Mutations in a nanobody designed against immunity protein 53

The target is immunity protein 53 of a polymorphic toxin system from Micromonosporaceae.

Target sequence: MDQYEGRGWLDWWANSSTLLGSAEVTVVITASDTEWNAQAQLISEDDDERDGFAFLCDLDPVFTLRFEDGSTIPVMVHRDSDDLIKLTQRIGPTHRSIDHQIDL

Starting nanobody, numbered sequentially rather than by an antibody scheme: EVQLVESGGGLVQPGGSLTLSCAASGFIFFLSTMAWYRQAPGKKRELVAGIDNNRRTEYMDSVKGRFTISRDNAKNSVYLQMNSLRAEDTAVYYCAREVLTGGTWELTVDSWGQGTLVTVSS

Predicted starting complex, target first:
Amino acid sequence: MDQYEGRGWLDWWANSSTLLGSAEVTVVITASDTEWNAQAQLISEDDDERDGFAFLCDLDPVFTLRFEDGSTIPVMVHRDSDDLIKLTQRIGPTHRSIDHQIDL
Amino acid sequence: EVQLVESGGGLVQPGGSLTLSCAASGFIFFLSTMAWYRQAPGKKRELVAGIDNNRRTEYMDSVKGRFTISRDNAKNSVYLQMNSLRAEDTAVYYCAREVLTGGTWELTVDSWGQGTLVTVSS
Repeated sequence: MDQYEGRGWLDWWANSSTLLGSAEVTVVITASDTEWNAQAQLISEDDDERDGFAFLCDLDPVFTLRFEDGSTIPVMVHRDSDDLIKLTQRIGPTHRSIDHQIDL
Repeated sequence: EVQLVESGGGLVQPGGSLTLSCAASGFIFFLSTMAWYRQAPGKKRELVAGIDNNRRTEYMDSVKGRFTISRDNAKNSVYLQMNSLRAEDTAVYYCAREVLTGGTWELTVDSWGQGTLVTVSS
């Protein structure tokens, strides 16, 4: 069973090239041949940053989880009523519309 | 520093088998998406097989049923088992790490190995 506990970033991309938000998290990942479990917690205690993250999750819960070594995993963010964030892996072709609400 | 070192290439007869290995270091291997690519002389480098961090695999059509990608996370290694080899499989084979680019699910190679030559010839 493989385990990672460390830092990561949940990147929210508005389209193929525009990063609108990046939330630093501590993440615990436990993986084996038959299961993958990931939980995260925002590092920032700033209310504005936490509200910004919640806003992006409500728009589209699909994020890229990025690690210090450059590795990336596409994830769905699931927020419970507390601060615990559950991450599940996103499978399939991209669903993010290029028109996902960036009026410049 | 990401390092990918291929081994196991060589000369093999048509219908033969060969196992390629890739030893990885410098990143958290069990979280990675890994792939084998190949390039024949005068041709574009092409994806042969990929394996994600959940061991989900994909293969180019011409190798399906003949080649198998696998990973051993305890050894930080990726393998390509090649069976029923044909002359058109002759190429330099490259191990690669793939990452997501921008806001798309398209994978791009961010790190390449130096390659190992596979020659299928009588």

All structures and effects on binding described here are computed predictions, not laboratory measurements.

Round 1 introduces Leu31→Tyr in the binder's CDR1, where leucine rests against the target's Ile29, Phe67 and Ile73. With this mutation, the binder is predicted to hold the target less firmly, and the starting design remains the current lead. Tyrosine reaches target Tyr4 and Ser71 and hydrogen-bonds to Asp69, but leaves Ile29. A smaller aliphatic side chain probably suits this hydrophobic patch better.

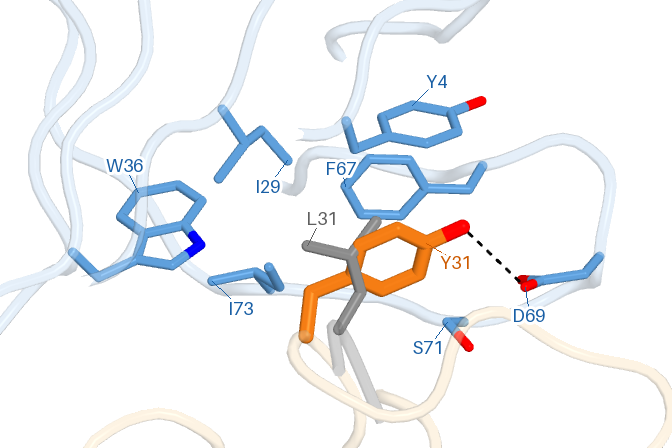
Leu31→Tyr, with the old side chain in gray, the new one in orange, and target residues including Ile29, Phe67, Asp69 and Ile73 in blue. Each close-up shows one of several predicted models, with close polar atoms joined by dashes; only those that persist from model to model count as bonds in the text.

Round 2 combines Leu100→Ile and Trp105→Asp in CDR3. The leucine touches target Thr72 and Pro74, while the tryptophan covers Val62, Pro74, Arg90 and Pro93. The predicted outcome is a gain of affinity, and both mutations are kept. Ile100 preserves the leucine's contacts, including a backbone hydrogen bond to target Thr72. Asp105 forms a salt bridge with target Arg90, and the backbones of binder Asp105 and Leu107 pair with that of target His95. These polar interactions may outweigh the lost aromatic surface, although the round does not separate the two mutations.

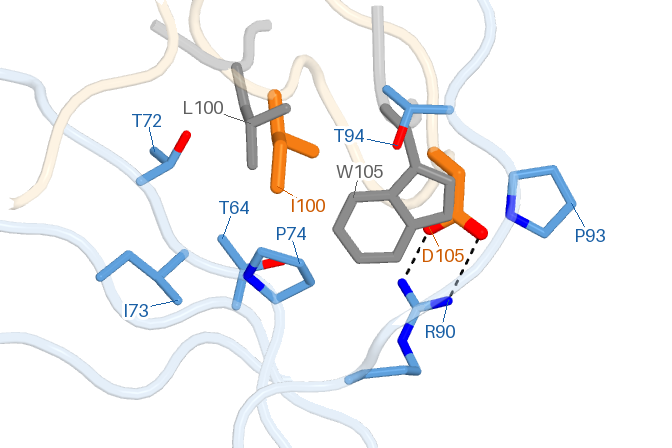
Leu100→Ile and Trp105→Asp with target Thr72, Pro74, Arg90 and Pro93.

Round 3 tests Thr104→Asp at a CDR3 position lying against target Ser16. The prediction is that it enhances binding, and it joins the current lead. Aspartate still touches Ser16. Elsewhere, binder Asn53 meets target Ile73, while contacts with target Arg96 and Ser97 are lost. These changes do not readily explain the gain, though extra negative charge may suit a loop that engages target Arg90.

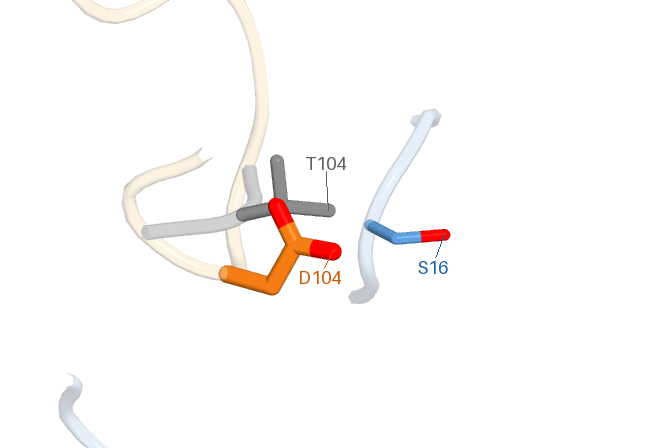
Thr104→Asp with target Ser16.

Round 4 pairs Ile28→Leu in CDR1 with Val99→His in CDR3. Ile28 touches target Tyr4 and bonds through its backbone to Asp69, whereas Val99 only grazes target Gly70, Ser71 and Thr72. On this prediction, the pair would make binding weaker, and it is dropped. Leu28 adds contact with target Asp69 and His99 settles against Thr72, but binder Leu31 leaves target Tyr4 and binder Arg97 loses its hydrogen bond to target Ser71. Either mutation could be disturbing its neighbors.

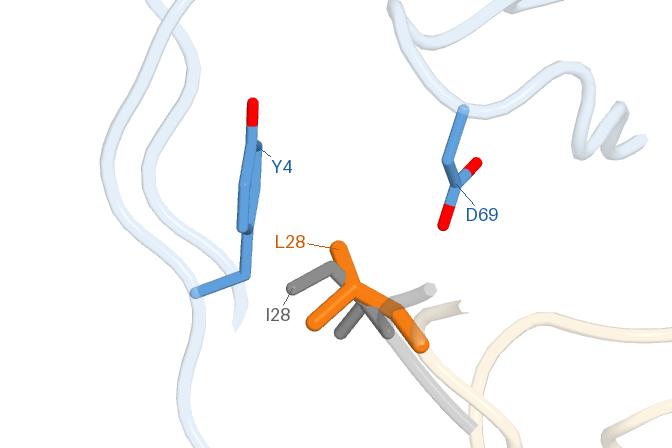
Ile28→Leu with target Tyr4 and Asp69.

Round 5 makes Thr101→Ser at a CDR3 residue with no lasting target contact. Grafting it onto the current lead leaves the modelled grip about the same, and it is not retained. Serine also stays clear of the target, suggesting that the threonine's methyl group matters little.

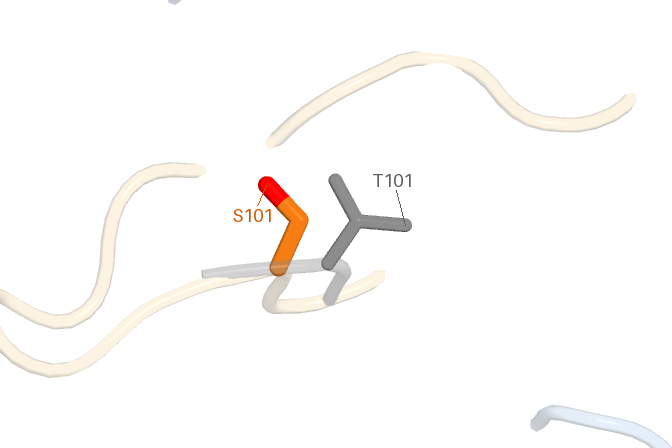
Thr101→Ser, with no target residue near enough to be drawn.

Round 6 introduces Phe30→Gln and Ile100→Gln. In the current lead, Phe30 of CDR1 lies against target Asp2, Gln3, Tyr4 and Ala31, and Ile100 against target Thr64, Thr72 and Pro74. Relative to that baseline, the pair sharply lowers predicted affinity and is discarded. The binder shifts, and Gln30 finds no stable partner. Gln100 hydrogen-bonds to target Thr64 but loses Pro74. Flexible polar side chains seem to be poor substitutes for hydrophobic ones at one or both sites.

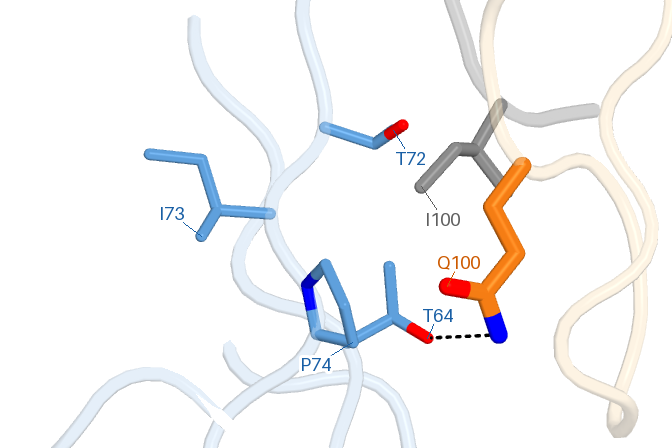
Ile100→Gln with target Thr64, Thr72, Ile73 and Pro74.

Round 7 tests Arg55→Tyr in CDR2, where arginine forms a salt bridge with target Asp33. With tyrosine, the binder is expected to hold the target about as firmly, and the lead is unchanged. The ring only brushes Asp33, while binder Glu106 gains contacts with target His95 and Ser97. The salt bridge may contribute little, or these gains may offset its loss.

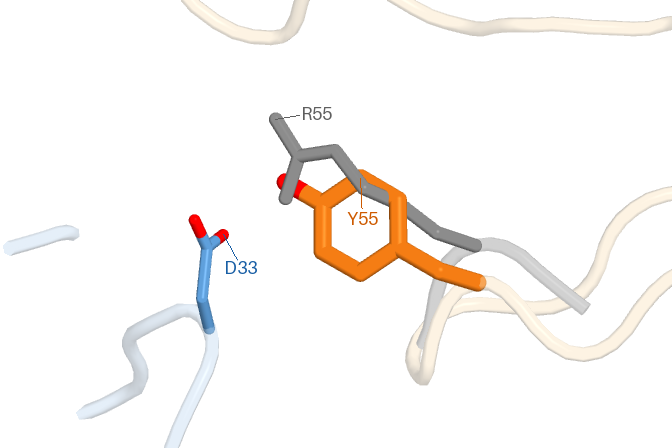
Arg55→Tyr with target Asp33.

Round 8 combines Ile100→Leu with Gly102→Asn. The isoleucine sits on target Thr64, Thr72 and Pro74, and the glycine skims Trp13 and Ser16. The predicted outcome is a loss of affinity, so neither is kept. In a shifted pose, Leu100 trades target Thr64 for Pro93, and Asn102 scarcely reaches target Ser16. The salt bridge to target Arg90 passes from binder Asp105 to Asp104, which suggests that CDR3 has settled into a less favorable arrangement.

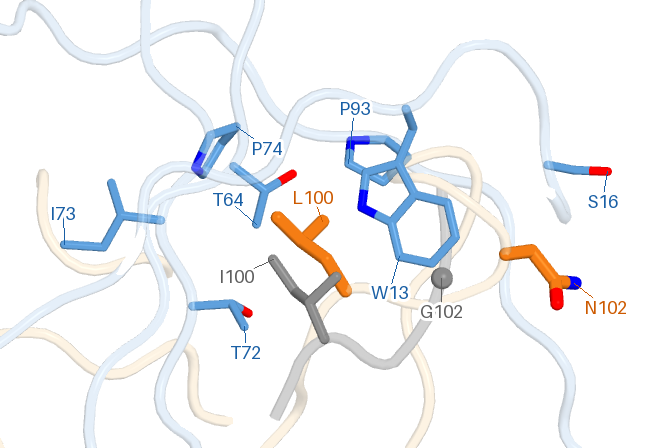
Ile100→Leu and Gly102→Asn with target Trp13, Ser16, Thr64, Pro74 and Pro93.

Round 9 makes Ile28→Asp, beside target Tyr4 and Asp69, and Ile100→Ser, over target Thr64, Thr72 and Pro74. The prediction is greatly reduced binding, and the lead stands. Both positions keep their backbone hydrogen bonds, but Asp28 brings a negative charge close to target Asp69, and Ser100 loses the isoleucine's side-chain contacts. Repulsion and lost packing are both plausible causes.

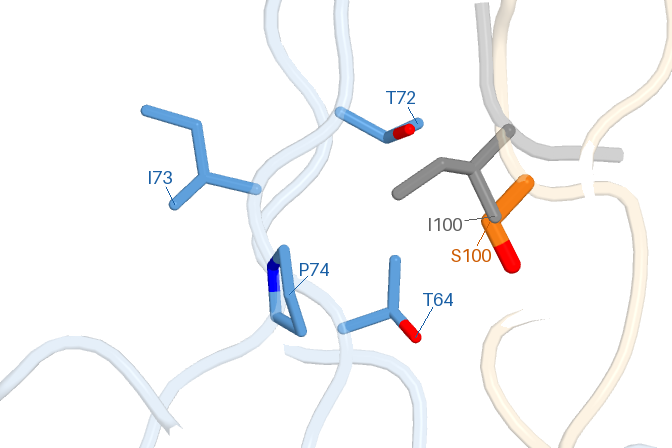
Ile100→Ser with target Thr64, Thr72, Ile73 and Pro74.

Round 10 introduces Gly102→Tyr and Gly103→Phe in CDR3. Gly102 lightly touches target Trp13 and Ser16, and Gly103 shares a backbone hydrogen bond with that serine. On this prediction, the mutations would make binding much weaker, and they are set aside. Tyr102 spreads over target Trp13 through Ser16 and Phe103 meets target Val62 and Arg90, but the Ser16 backbone bond disappears. Binder Ile100 also loses its packing against target Thr64, Thr72 and Pro74. The bulky rings probably reshape the loop, gaining new contacts at the expense of more useful ones.

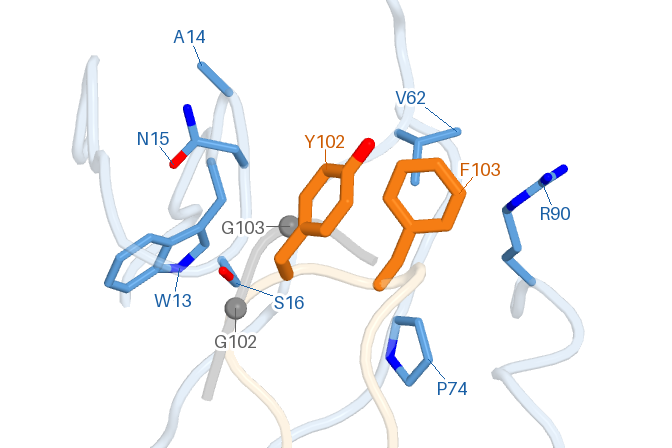
Gly102→Tyr and Gly103→Phe with target Trp13, Ser16, Val62 and Arg90, the old binder overlaid on the new pose.

Round 11 pairs Phe30→Leu with Asn53→Arg. The phenylalanine spans target Asp2, Gln3, Tyr4 and Ala31, while the CDR2 asparagine touches target Ile73 and hydrogen-bonds to Gln89. Grafting both onto the current lead loosens its predicted grip, and neither is carried forward. Arg53 keeps the asparagine's partners and adds a bond to the backbone of target Thr72, but Leu30 reaches only target Asp2. Loss of the aromatic ring seems the likelier cause, although it is not tested alone.

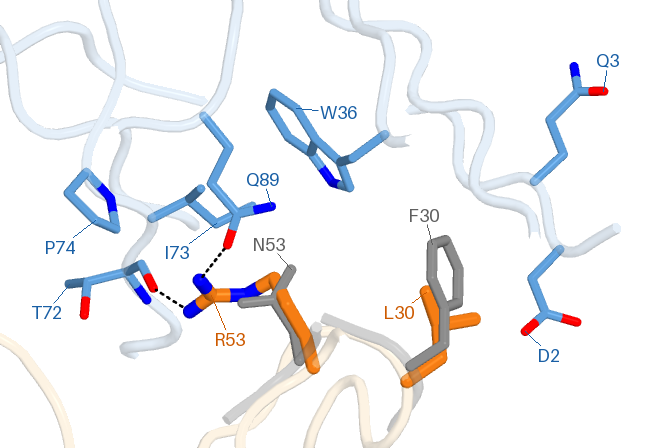
Phe30→Leu and Asn53→Arg with target Asp2, Gln3, Thr72, Ile73 and Gln89.

Round 12 tests Leu31→Ile with Ile100→Leu. In the current lead, Leu31 contacts target Tyr4, Ile29, Phe67 and Ile73, and Ile100 contacts target Thr64, Thr72 and Pro74. Computed affinity stays near that baseline, so the lead is retained. Ile31 exchanges target Tyr4 and Ile29 for Ser71, and Leu100 loses packing against target Thr72. Binder Ile28 and Phe30 pick up target Phe67 and Ile29, respectively, which may compensate.

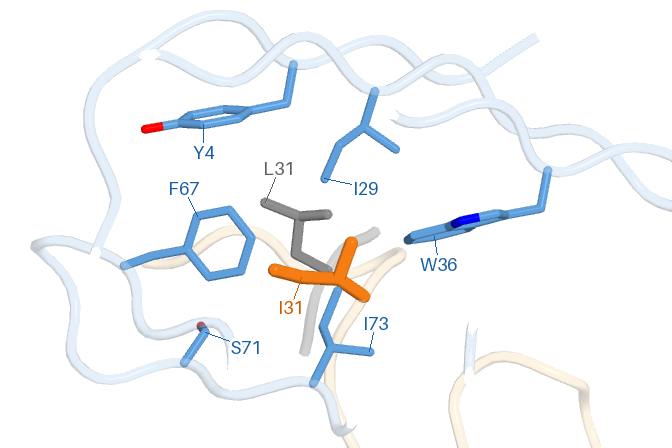
Leu31→Ile with target Tyr4, Ile29, Phe67, Ser71 and Ile73.

Round 13 makes Ile100→Leu alone, on the same target patch of Thr64, Thr72 and Pro74. With leucine, the binder is predicted to hold the target less firmly, and isoleucine stays. Leucine retains all these partners and the backbone bond, so the contacts do not explain the loss. Isoleucine's β-branched shape may better suit a backbone bonded to a target strand. The result also suggests that Ile100 contributes to the gain in round 2.

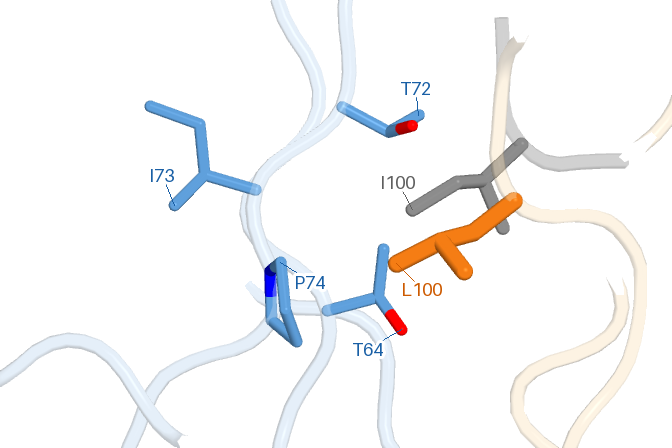
Ile100→Leu with target Thr64, Thr72, Ile73 and Pro74.

Round 14 combines Phe30→Gln and Arg97→His. Phe30 covers target Asp2, Gln3, Tyr4 and Ala31. Arg97, in CDR3, forms a salt bridge with target Asp69 and hydrogen-bonds to its backbone and to Ser71. The predicted outcome is a large loss of affinity, and the pair is rejected. The binder cannot be placed reliably on the target, so no new contacts can be assigned. Removing an aromatic anchor and a charged one together may leave too little to fix its position.

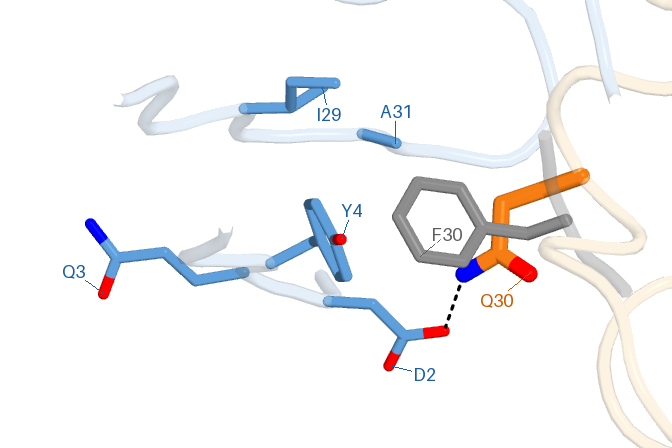
Phe30→Gln with target Asp2, Gln3, Tyr4, Ile29 and Ala31.

Round 15 introduces Arg56→His, at a CDR2 residue resting on target Ile91, together with Thr101→Ser, at a position without a steady partner. The prediction is essentially no effect on binding, and the lead stays as it is. Neither new residue engages the target, while binder Glu106 gains contacts with target His95 and Ser97. The Ile91 contact appears dispensable.

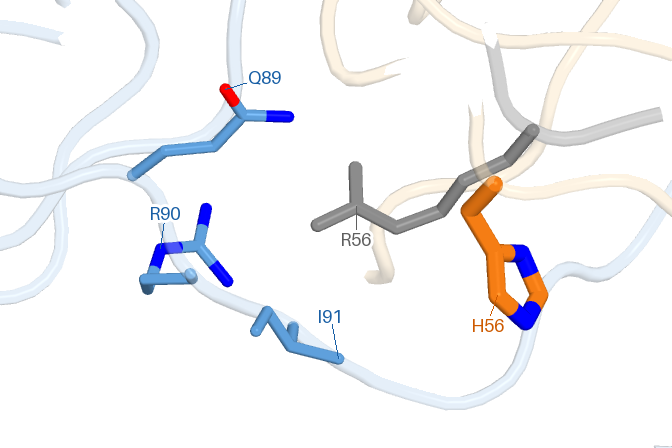
Arg56→His with target Gln89, Arg90 and Ile91.

Round 16 pairs Leu31→Ile with Thr101→Ile. The leucine lies among target Tyr4, Ile29, Phe67 and Ile73, and the threonine has no persistent contact. On this prediction, binding would be little different, and neither mutation is adopted. Although the pose shifts, Ile31 again meets target Phe67, Ser71 and Ile73, and Ile101 remains unengaged. Position 31 seems to accept either aliphatic isomer.

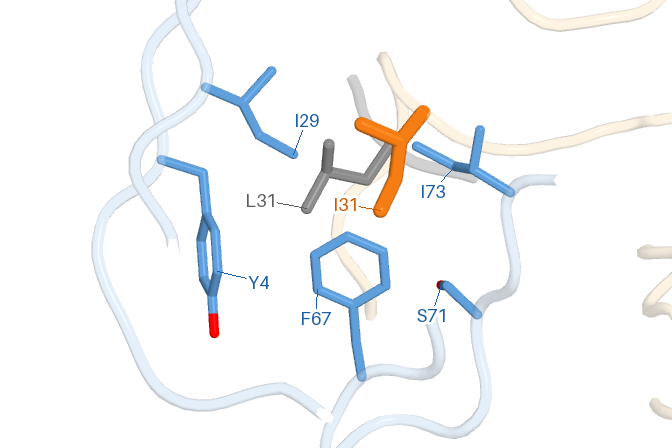
Leu31→Ile with target Tyr4, Ile29, Phe67, Ser71 and Ile73.

Round 17 makes Ser32→Asn, at a CDR1 residue lacking a stable partner, and Arg56→Ile, where arginine touches target Ile91. Grafting the pair onto the current lead improves its predicted grip, and both are kept. Asn32 lies against target Ser71 and hydrogen-bonds to it, while binder Arg97 gives up its own bond there. Ile56 only grazes target Ile91. Binder Ile28, Phe30 and Leu31 gain contacts with target Asp69, Ile29 and Trp36, respectively, although Leu31 leaves Tyr4. Better seating of CDR1 is a plausible reason, but neither mutation is tested separately.

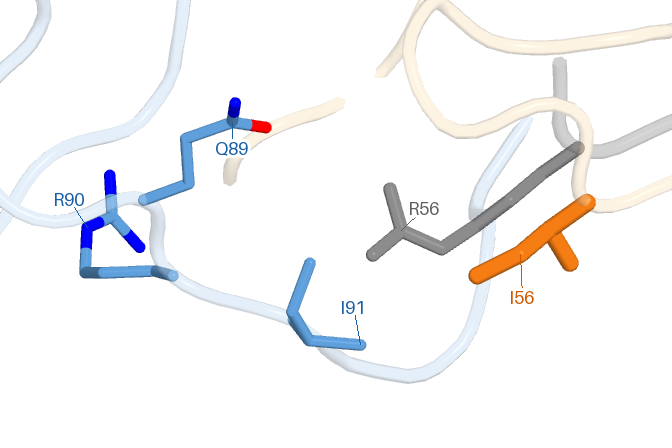
Arg56→Ile with target Gln89, Arg90 and Ile91.

The best design overall carries Ser32→Asn, Arg56→Ile, Leu100→Ile, Thr104→Asp and Trp105→Asp. It is predicted to bind far better than the starting nanobody, and its interface is modelled with confidence.

Final sequence: EVQLVESGGGLVQPGGSLTLSCAASGFIFFLNTMAWYRQAPGKKRELVAGIDNNRITEYMDSVKGRFTISRDNAKNSVYLQMNSLRAEDTAVYYCAREVITGGDDELTVDSWGQGTLVTVSS

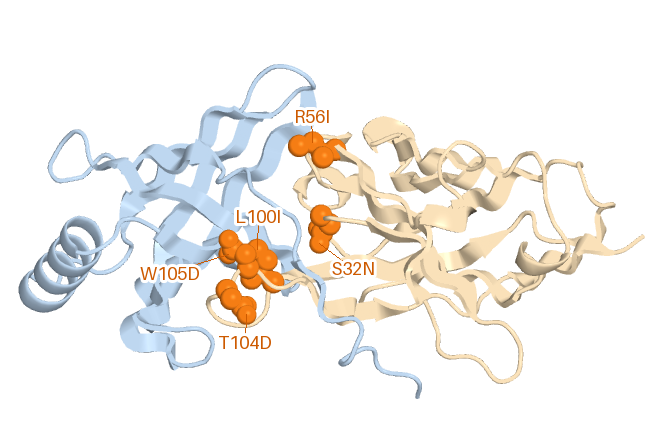
The final complex, with the target in pale blue, the binder in pale orange and the side chains that differ from the start as orange spheres.

The predictions favor a binder with a hydrophobic CDR1 over the target's Tyr4, Ile29, Phe67 and Ile73: isoleucine at 28, phenylalanine at 30, and leucine or isoleucine at 31. Beside this patch, binder Asn32 and Arg97 supply hydrogen bonds to target Ser71 and Asp69, and binder Asn53 and Asn54 to target Gln89. In CDR3, the predictions favor isoleucine at 100 against target Thr64, Thr72 and Pro74, glycines at 102 and 103, and aspartates at 104 and 105, the latter paired with target Arg90. Binder Glu106 and Leu107 extend the interface along target Thr94 to Ser97, while binder positions 55, 56 and 101 appear tolerant of change. The changes to avoid, mostly judged from paired mutations, are negative charge at 28, loss of the ring at 30, tyrosine at 31, histidine at 97, polar side chains at 100 and bulky rings at 102 and 103.